# An antibody Fv against the methyltransferase RrmJ/FtsJ

The target is the ribosomal RNA methyltransferase RrmJ/FtsJ from an unclassified Desulfotomaculum, possibly one domain of it.

Target sequence: MINIFLDDLREPPEDFVLVKTVEECIEKLKNNQVDILSLDYDLGNGQLTGYDLVKWLVSNHLYPNVIILHSMSRSGRESMLALLEANKPGRVRVLNRGRVY

Starting antibody, heavy (H:) and light (L:) variable domains: VH: DVQLQESGPSLVKPSQTLSLTCSVTGDSITNGLWSWIRKFPGNRLEYMGYVNSSGNAKYNPSLKSRISITRDTSKNQYYLDLNSVTTEDTATYYCANGSLTYWGQGTLVTVSA VL: DIVLTQSPATLSVTPGNSVSLSCRASQSDIFMVHWYQQKSHESPRLLIKYASTRASGIPSRFRGRGRGTRFRLSINSVETEDFGMYFCQQSQNLLPTFGGGTKLEIK

Here is the predicted structure of the unmutated complex.
């Protein structure tokens, strides 16, 4: 299993694989068993957001064991959380962490 | 560089099993997804299925009762078995990696009495 | 399944002119669409990934755009080596699908 950190700016925690875009994150999720997925909302101008990633997880019924919402965007975290809580299986834990600092 | 090469018979009789091998160099088949695709006469492409990094496969529903994709990690090869073939299974068969970036050359398989 | 509808089925062009090929998805919010070229007796070649990113070694005359349901491949100043089949492909779902293809041929 691997852990994934989706963020365009920050360095990943120890033992996390960094991806900077939703597309890269999806490729890792398709190709690996994932334990922890930590998501930012804002991934840069012209990029898909962490919310788009969450929509993909829901549509494909493909969930890690733990999802961390580490974005500094309160509205971004709340929208991702709402979509996850409405759709995820009970085994999946969602942690709404806010600032990563 | 990742390279893929299909091998197997070019002629298969109806009702038999079509069996193909993909030999991979430049990457381990334990990394990512490994795919089979076919192209029919008339240029229609059909994704057939994959084997993932854990050795589990997922198949196109149209083929699910007839298709098997397996692997041998010691040989760095993966395999296609398609049972109960008909002339409608005549196609060029390709192996490819999961992102469909690297493709084999393709092998034409004709199903004919 | 996501159905990809390509149009036109055949596109005739004089070398030096520009063309645009269409791919329409049956579902909204699609963003993992890729474009392939296949010349006679060759394997498919990836041109554009993720709607707009050129694959390594692909000339700049190939440009992709789109998100959602509508995707286009543009070829500026078509060259004689560009004739052949063009396919769009989605990897949005775990099982990809291909469009029916567009044949680009000399006018």
């Amino acid at each position: 299993m691997i852990n994934i950190f989706l963020d365009d700016l920050r360095e990943p925690p120890e033992d996390f694989v960094l991806v900077k875009t939703v597309e890269e994150c999806i490729e890792k999720l398709k190709n690996n068993q994932v334990d922890i997925l930590s998501l930012d909302y804002d991934l840069g101008n012209g990029q898909l957001t962490g919310y788009d990633l969450v929509k993909w997880l829901v549509s494909n019924h493909l969930y890690p064991n733990v999802i961390i919402l580490h974005s500094m965007s309160r509205s971004g975290r709340e929208s991702m959380l709402a979509l996850l809580e409405a759709n995820k299986p009970g085994r999946v834990r969602v942690l709404n962490r806010g600032r990563v600092y | 560089d990742v390279q893929l090469q299909e091998s197997g018979p070019s002629l298969v009789k109806p009702s038999q099993t079509l069996s193909l091998t993909c030999s991979v160099t430049g990457d381990s088949i334990t990394n990512g997804l490994w795919s089979w695709i076919r192209k029919f006469p008339g240029n229609r492409l059909e994704y057939m299925g994959y084997v993932n990094s854990s050795g589990n496969a997922k198949y196109n529903p149209s083929l699910k009762s007839r298709i098997s994709i397996t692997r041998d990690t010691s040989k760095n090869q993966y395999y296609l078995d398609l049972n109960s073939v008909t002339t409608e299974d005549t196609a060029t068969y390709y192996c490819a990696n999961g992102s469909l970036t690297y493709w084999g050359q393709g092998t034409l398989v004709t199903v004919s009495a | 399944d996501i159905v990809l509808t390509q149009s036109p089925a055949t596109l005739s062009v004089t070398p030096g002119n520009s063309v645009s090929l269409s791919c329409r998805a049956s579902q909204s919010d699609i963003f993992m669409v890729h474009w392939y070229q296949q010349k006679s007796h060759e394997s498919p070649r990836l041109l554009i990934k993720y709607a707009s990113t050129r694959a390594s070694g692909i000339p700049s005359r190939f440009r992709g755009r789109g998100r959602g349901t509508r995707f286009r491949l543009s070829i500026n100043s078509v060259e004689t080596e560009d004739f052949g089949m063009y396919f769009c492909q989605q990897s949005q779902n775990l099982l990809p699908t291909f469009g029916g293809g567009t044949k680009l041929e000399i006018k």

Every structure and binding outcome described here was computed; none was measured.

## CDR-L2 and CDR-L3

The first round tested L:T53R, in CDR-L2 (residues are numbered sequentially along each chain). In the starting design, the first parent, L:Thr53 made no steady contact with the target. Under L:T53R, the interface with the target was predicted to become stronger, and the substitution was carried forward. L:Arg53 formed a salt bridge with target Glu24, on a helix. The likely reason is charge: a positive side chain now faced a negative one, where threonine had offered neither charge nor reach.

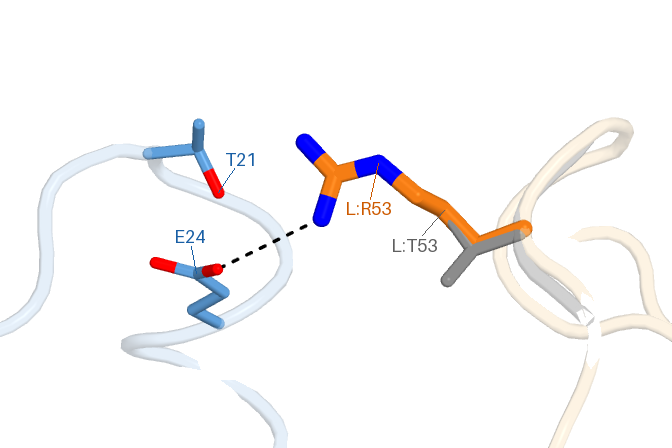
L:T53R near target Thr21 and Glu24, with the old side chain in gray, the new one in orange and the target's residues in blue. In every panel, a dashed line is a polar contact in that particular model; a bond that most other predictions lack is treated as absent in the text.

The next round tested L:L94F, in CDR-L3. In the parent, L:Leu94 packed against target Lys30, Trp56, Asn60 and Leu62, and its backbone hydrogen-bonded to Asn60. With L:L94F in place, the binder was predicted to bind the target far worse, so the parent stood. The model reached no dependable arrangement for the variant, leaving no new contacts to describe. Phenylalanine is larger than leucine, and one plausible reading is that the extra bulk did not fit among those four residues.

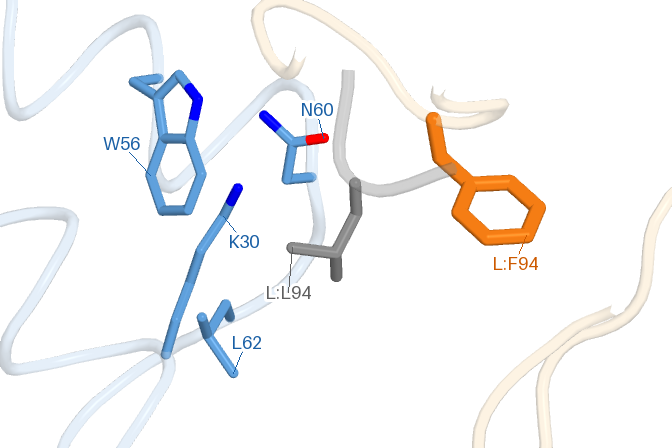
L:L94F near target Lys30, Trp56, Asn60 and Leu62.

L:Y50F returned to CDR-L2. L:Tyr50 packed on target Glu23 and Glu27 and also hydrogen-bonded to Glu27. In this model, L:Y50F appeared to leave the binder better at binding the target, and it joined L:T53R in the parent. L:Phe50 gave up the hydrogen bond but packed on Glu23, Glu24 and Glu27. The two side chains differ only by a hydroxyl, so the ring's packing probably mattered more here than the polar group did.

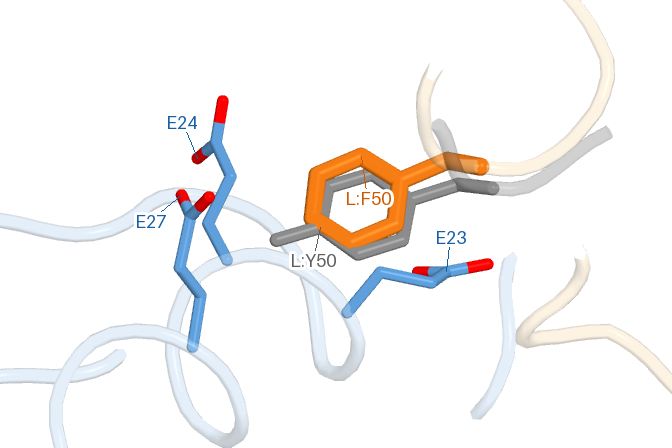
L:Y50F near target Glu23, Glu24 and Glu27.

## CDR-L1, CDR-H1 and CDR-L3

L:M32D changed a residue in CDR-L1. L:Met32 packed on target Glu23 and Ile26, neighbors on the same helix. With L:M32D applied, binding was predicted to stay flat, and the parent was kept. The variant settled into a different pose, in which L:Asp32 hydrogen-bonded to target Tyr51 and formed a salt bridge with Lys55. An acid is poorly suited to a site beside Glu23; the new polar contacts may have made up for the packing that was lost.

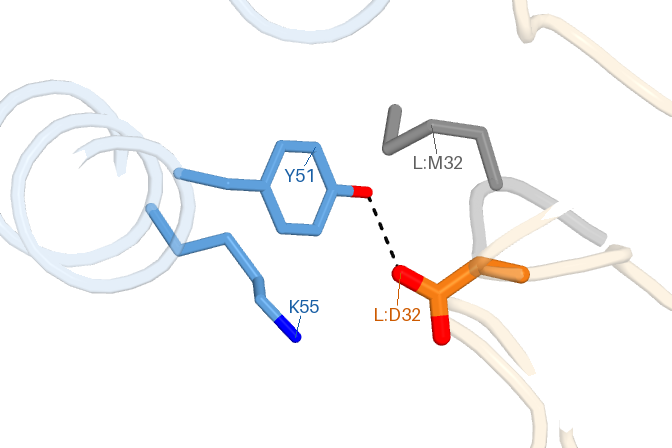
L:M32D near target Tyr51 and Lys55.

Two substitutions in CDR-H1 came together next: H:G32H/L33I. H:Gly32 lay close to target Lys30, Asn31, Asn32 and Gln33 but made only slight contact. H:Leu33 packed on Lys30 and shared a backbone-to-backbone hydrogen bond with it. The variant's affinity was estimated to be lower than the parent's, and neither change was kept. The pose shifted. H:His32 had no steady contact, and H:Ile33 kept its packing but not its hydrogen bond. H:Ser99 lost its hydrogen bonds to Asn31, and L:Met32 its packing on Glu23, while the backbone of L:Gln92 gained a hydrogen bond to Asn60. Histidine's added bulk may have displaced the loop, but the pair cannot be separated.

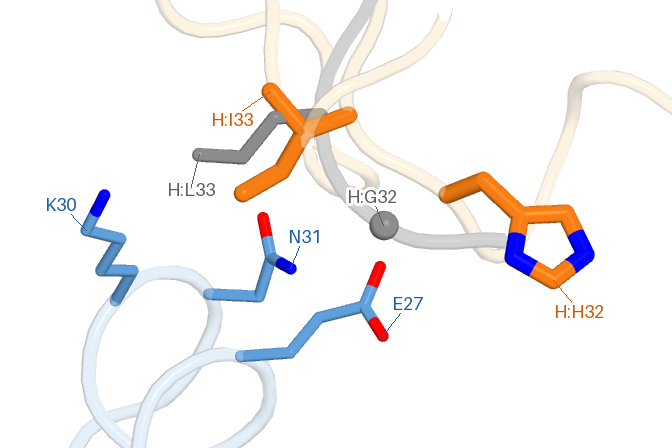
H:G32H and H:L33I near target Glu27, Lys30 and Asn31.

H:G32N/L:M32R paired CDR-H1 with CDR-L1. As before, H:Gly32 sat lightly beside target residues 30 to 33, and L:Met32 packed on Glu23 and Ile26. Under this pair, the interface was predicted to become far weaker, and the parent was unchanged. No trustworthy pose emerged. Arginine might have been expected to suit Glu23, but it is also a poor replacement for methionine against Ile26, and asparagine adds bulk where glycine had none. Either change, or both, could be responsible.

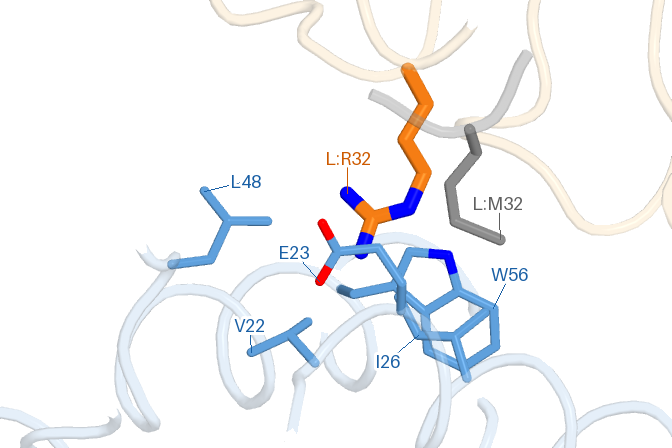
L:M32R near target Val22, Glu23, Ile26, Leu48 and Trp56.

H:N31Y/L:N93F placed an aromatic residue in each of two loops, CDR-H1 and CDR-L3. H:Asn31 had grazed target Met1, Asn31, Asn32 and Gln33, and L:Asn93 had grazed Asn60. With both in place, the binder was predicted to bind the target far worse, so both were dropped. The model again gave no reliable placement. Two large rings replaced two smaller polar side chains at close quarters, so crowding is a reasonable suspicion, though not one that can be assigned to either site.

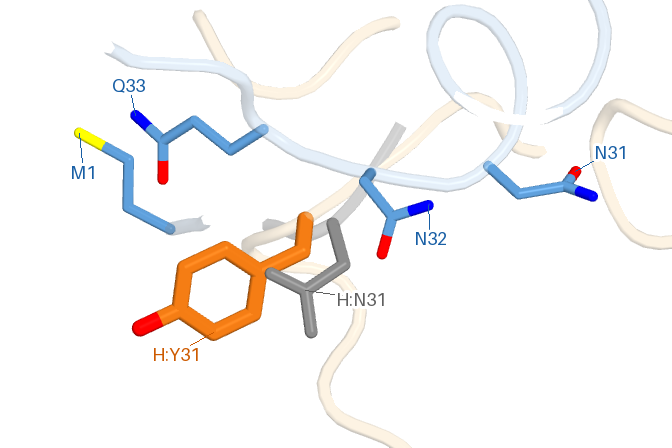
H:N31Y near target Met1, Asn31, Asn32 and Gln33.

L:L94Q revisited the CDR-L3 position where L:Leu94 packed on target Lys30, Trp56, Asn60 and Leu62 and made its backbone hydrogen bond to Asn60. In this model, L:L94Q appeared to leave the binder no better or worse at binding the target, and the parent was retained. L:Gln94 made only light contact with Lys30 and Leu62. The backbone of L:Asn93 gained a hydrogen bond to Lys30, but H:Leu33 lost its backbone bond to Lys30 and H:Ser99 its hydrogen bonds to Asn31. The contacts alone would not have suggested a tie. Glutamine is at least closer to leucine in size than phenylalanine is, which may be why it was tolerated.

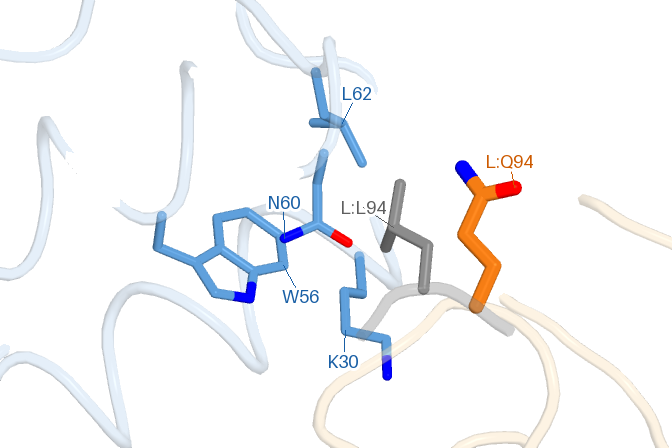
L:L94Q near target Lys30, Trp56, Asn60 and Leu62.

## The light-chain loops at Glu23, Ile26 and Trp56

L:M32L/Q92T changed CDR-L1 and CDR-L3 together. L:Met32 packed on target Glu23 and Ile26, and the backbone of L:Gln92 hydrogen-bonded to Trp56. With the pair applied, binding was predicted to go up, and both substitutions entered the parent. The listed contacts were the same afterward: L:Leu32 packed on Glu23 and Ile26, and the backbone of L:Thr92 still bonded to Trp56. The contacts therefore do not explain the gain, and it cannot be divided between the two.

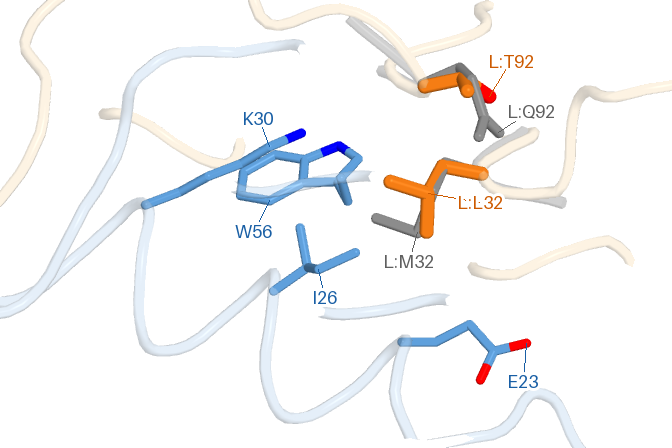
L:M32L and L:Q92T near target Glu23, Ile26, Lys30 and Trp56.

L:F31K altered the CDR-L1 residue beside L:Leu32. L:Phe31 packed on target Ile26, Leu48 and Trp56. The variant's affinity was estimated to be lower than the parent's, and phenylalanine stayed. L:Lys31 made no steady contact. Elsewhere, the backbone hydrogen bonds from H:Gly98 to Asn31 and from L:Ser91 to Lys30 disappeared, as did the packing of L:Phe50 on Glu24. A charged chain is a poor partner for a largely hydrophobic surface, which probably accounts for much of the loss.

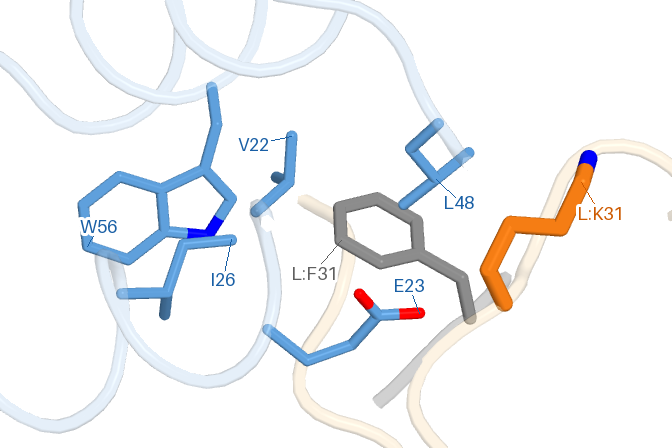
L:F31K near target Val22, Glu23, Ile26, Leu48 and Trp56.

L:F31L tested the same position with a hydrophobic but non-aromatic side chain in place of the phenylalanine that packed on target Ile26, Leu48 and Trp56. Under L:F31L, the interface was predicted to become weaker, and the parent again stood. L:Leu31 packed on Leu48 only. Being hydrophobic was apparently not enough; the smaller side chain covered less of the surface than the ring had.

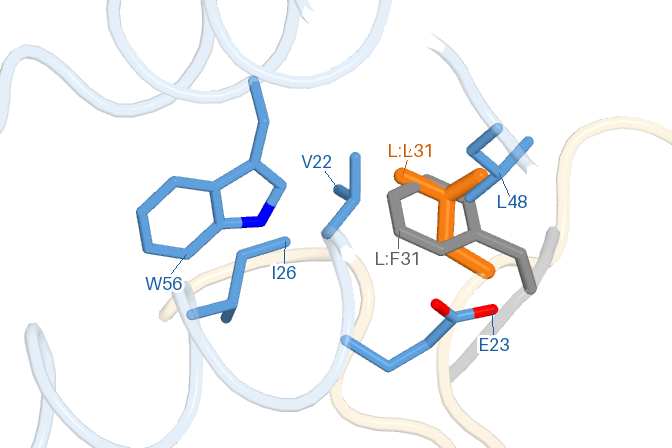
L:F31L near target Val22, Glu23, Ile26, Leu48 and Trp56.

L:R53N went back to CDR-L2, where L:Arg53 held its salt bridge with target Glu24. With L:R53N in place, the binder was predicted to bind the target far worse, and arginine was kept. No dependable pose was found. Asparagine is shorter and uncharged, so it could not replace the salt bridge, which is the likeliest source of the trouble.

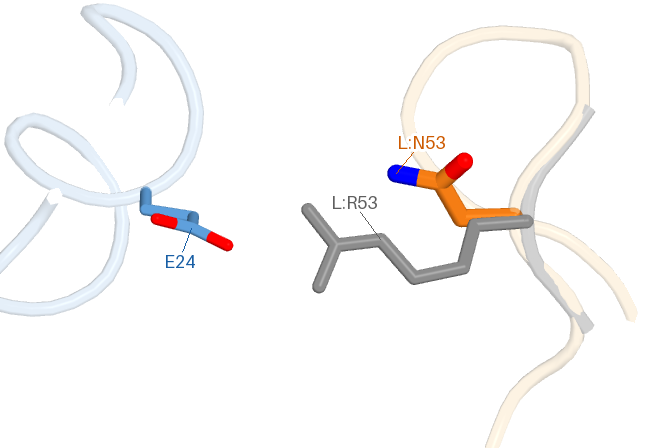
L:R53N near target Glu24.

## CDR-L3, CDR-H1 and the light-chain framework

L:P96A changed a CDR-L3 residue that made no steady contact with the target. In this model, L:P96A appeared to leave the binder far better at binding the target, and it was carried forward. L:Ala96 touched nothing on the target either, and the backbone hydrogen bonds from H:Gly98 to Asn31 and from L:Ser91 to Lys30 were lost. The contacts do not explain the result. Proline is more rigid than alanine, so an indirect effect on the loop's shape is possible, but this remains a guess.

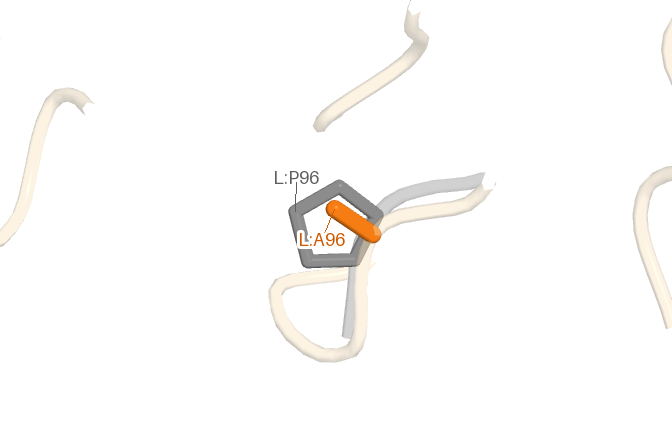
L:P96A, with no target residue close enough to be drawn.

H:G32P/L:K49R joined CDR-H1 to a framework position next to CDR-L2. H:Gly32 lay lightly against target Leu29 through Gln33, and L:Lys49 formed a salt bridge with Glu27. With the pair applied, binding was predicted to go down sharply, so neither was kept. H:Pro32 packed on Lys30, Asn31, Asn32 and Gln33, H:Asn31 packed on Asn31, and backbone hydrogen bonds appeared from H:Thr30 to Gln33 and from L:Ser91 to Lys30. Against that, L:Arg49 only brushed Glu27, H:Leu33 lost its backbone bond to Lys30, and H:Ser53 lost its packing on Gln33. The missing salt bridge may have contributed, but the two changes were not tested apart.

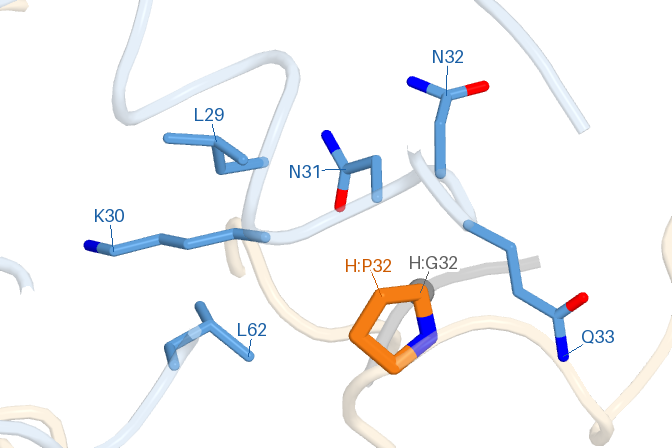
H:G32P near target Leu29, Lys30, Asn31, Asn32, Gln33 and Leu62.

H:G32D changed the same CDR-H1 glycine, which lay lightly against target Leu29 through Gln33, this time alone. The variant's affinity was estimated to be far lower than the parent's, and glycine remained. The model offered no dependable pose. An acid near Lys30 might look attractive, yet any side chain takes up space that glycine leaves open, and that may have outweighed the charge.

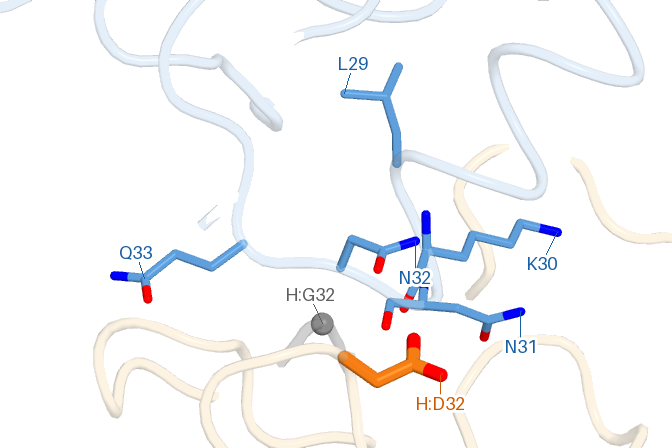
H:G32D near target Leu29, Lys30, Asn31, Asn32 and Gln33.

## The final complex

The best design overall carried L:T53R, L:Y50F, L:M32L, L:Q92T and L:P96A, and was predicted to bind far better than the starting antibody.

Final design: VH: DVQLQESGPSLVKPSQTLSLTCSVTGDSITNGLWSWIRKFPGNRLEYMGYVNSSGNAKYNPSLKSRISITRDTSKNQYYLDLNSVTTEDTATYYCANGSLTYWGQGTLVTVSA VL: DIVLTQSPATLSVTPGNSVSLSCRASQSDIFLVHWYQQKSHESPRLLIKFASRRASGIPSRFRGRGRGTRFRLSINSVETEDFGMYFCQQSTNLLATFGGGTKLEIK

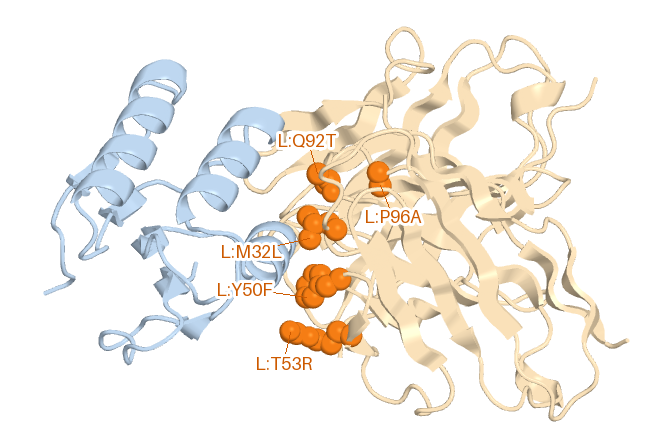
The whole final complex, target in pale blue and binder in pale orange, with the side chains that differ from the start as orange spheres.

## What this target wants from a binder

The predictions favor a light chain that meets the acidic side of the target's helix with positive charge and a flat ring. Arginine at L:53, facing Glu24, was preferred to both threonine and asparagine. Phenylalanine at L:50, packing along Glu23, Glu24 and Glu27, was preferred to tyrosine. Lysine at L:49 pairs with Glu27; arginine there was tried only alongside another change.

The hydrophobic patch of Ile26, Leu48 and Trp56 favors phenylalanine at L:31, since both lysine and leucine did worse. Leucine at L:32 suits Glu23 and Ile26, though its benefit was seen only together with L:Q92T. At L:94, leucine and glutamine ranked alike, while phenylalanine is best avoided. Alanine at L:96 was strongly favored over proline, for reasons the contacts do not show.

On the heavy chain, H:32 is best left as glycine: aspartate alone was predicted to be far worse, and histidine, asparagine and proline each appeared in losing pairs. H:Leu33, H:Ser53 and H:Ser99 contact Lys30, Gln33 and Asn31, and nothing tested improved on them, although only H:33 was varied, and never alone. Large aromatic residues at H:31 and L:93 look risky, but they were tested only as a pair.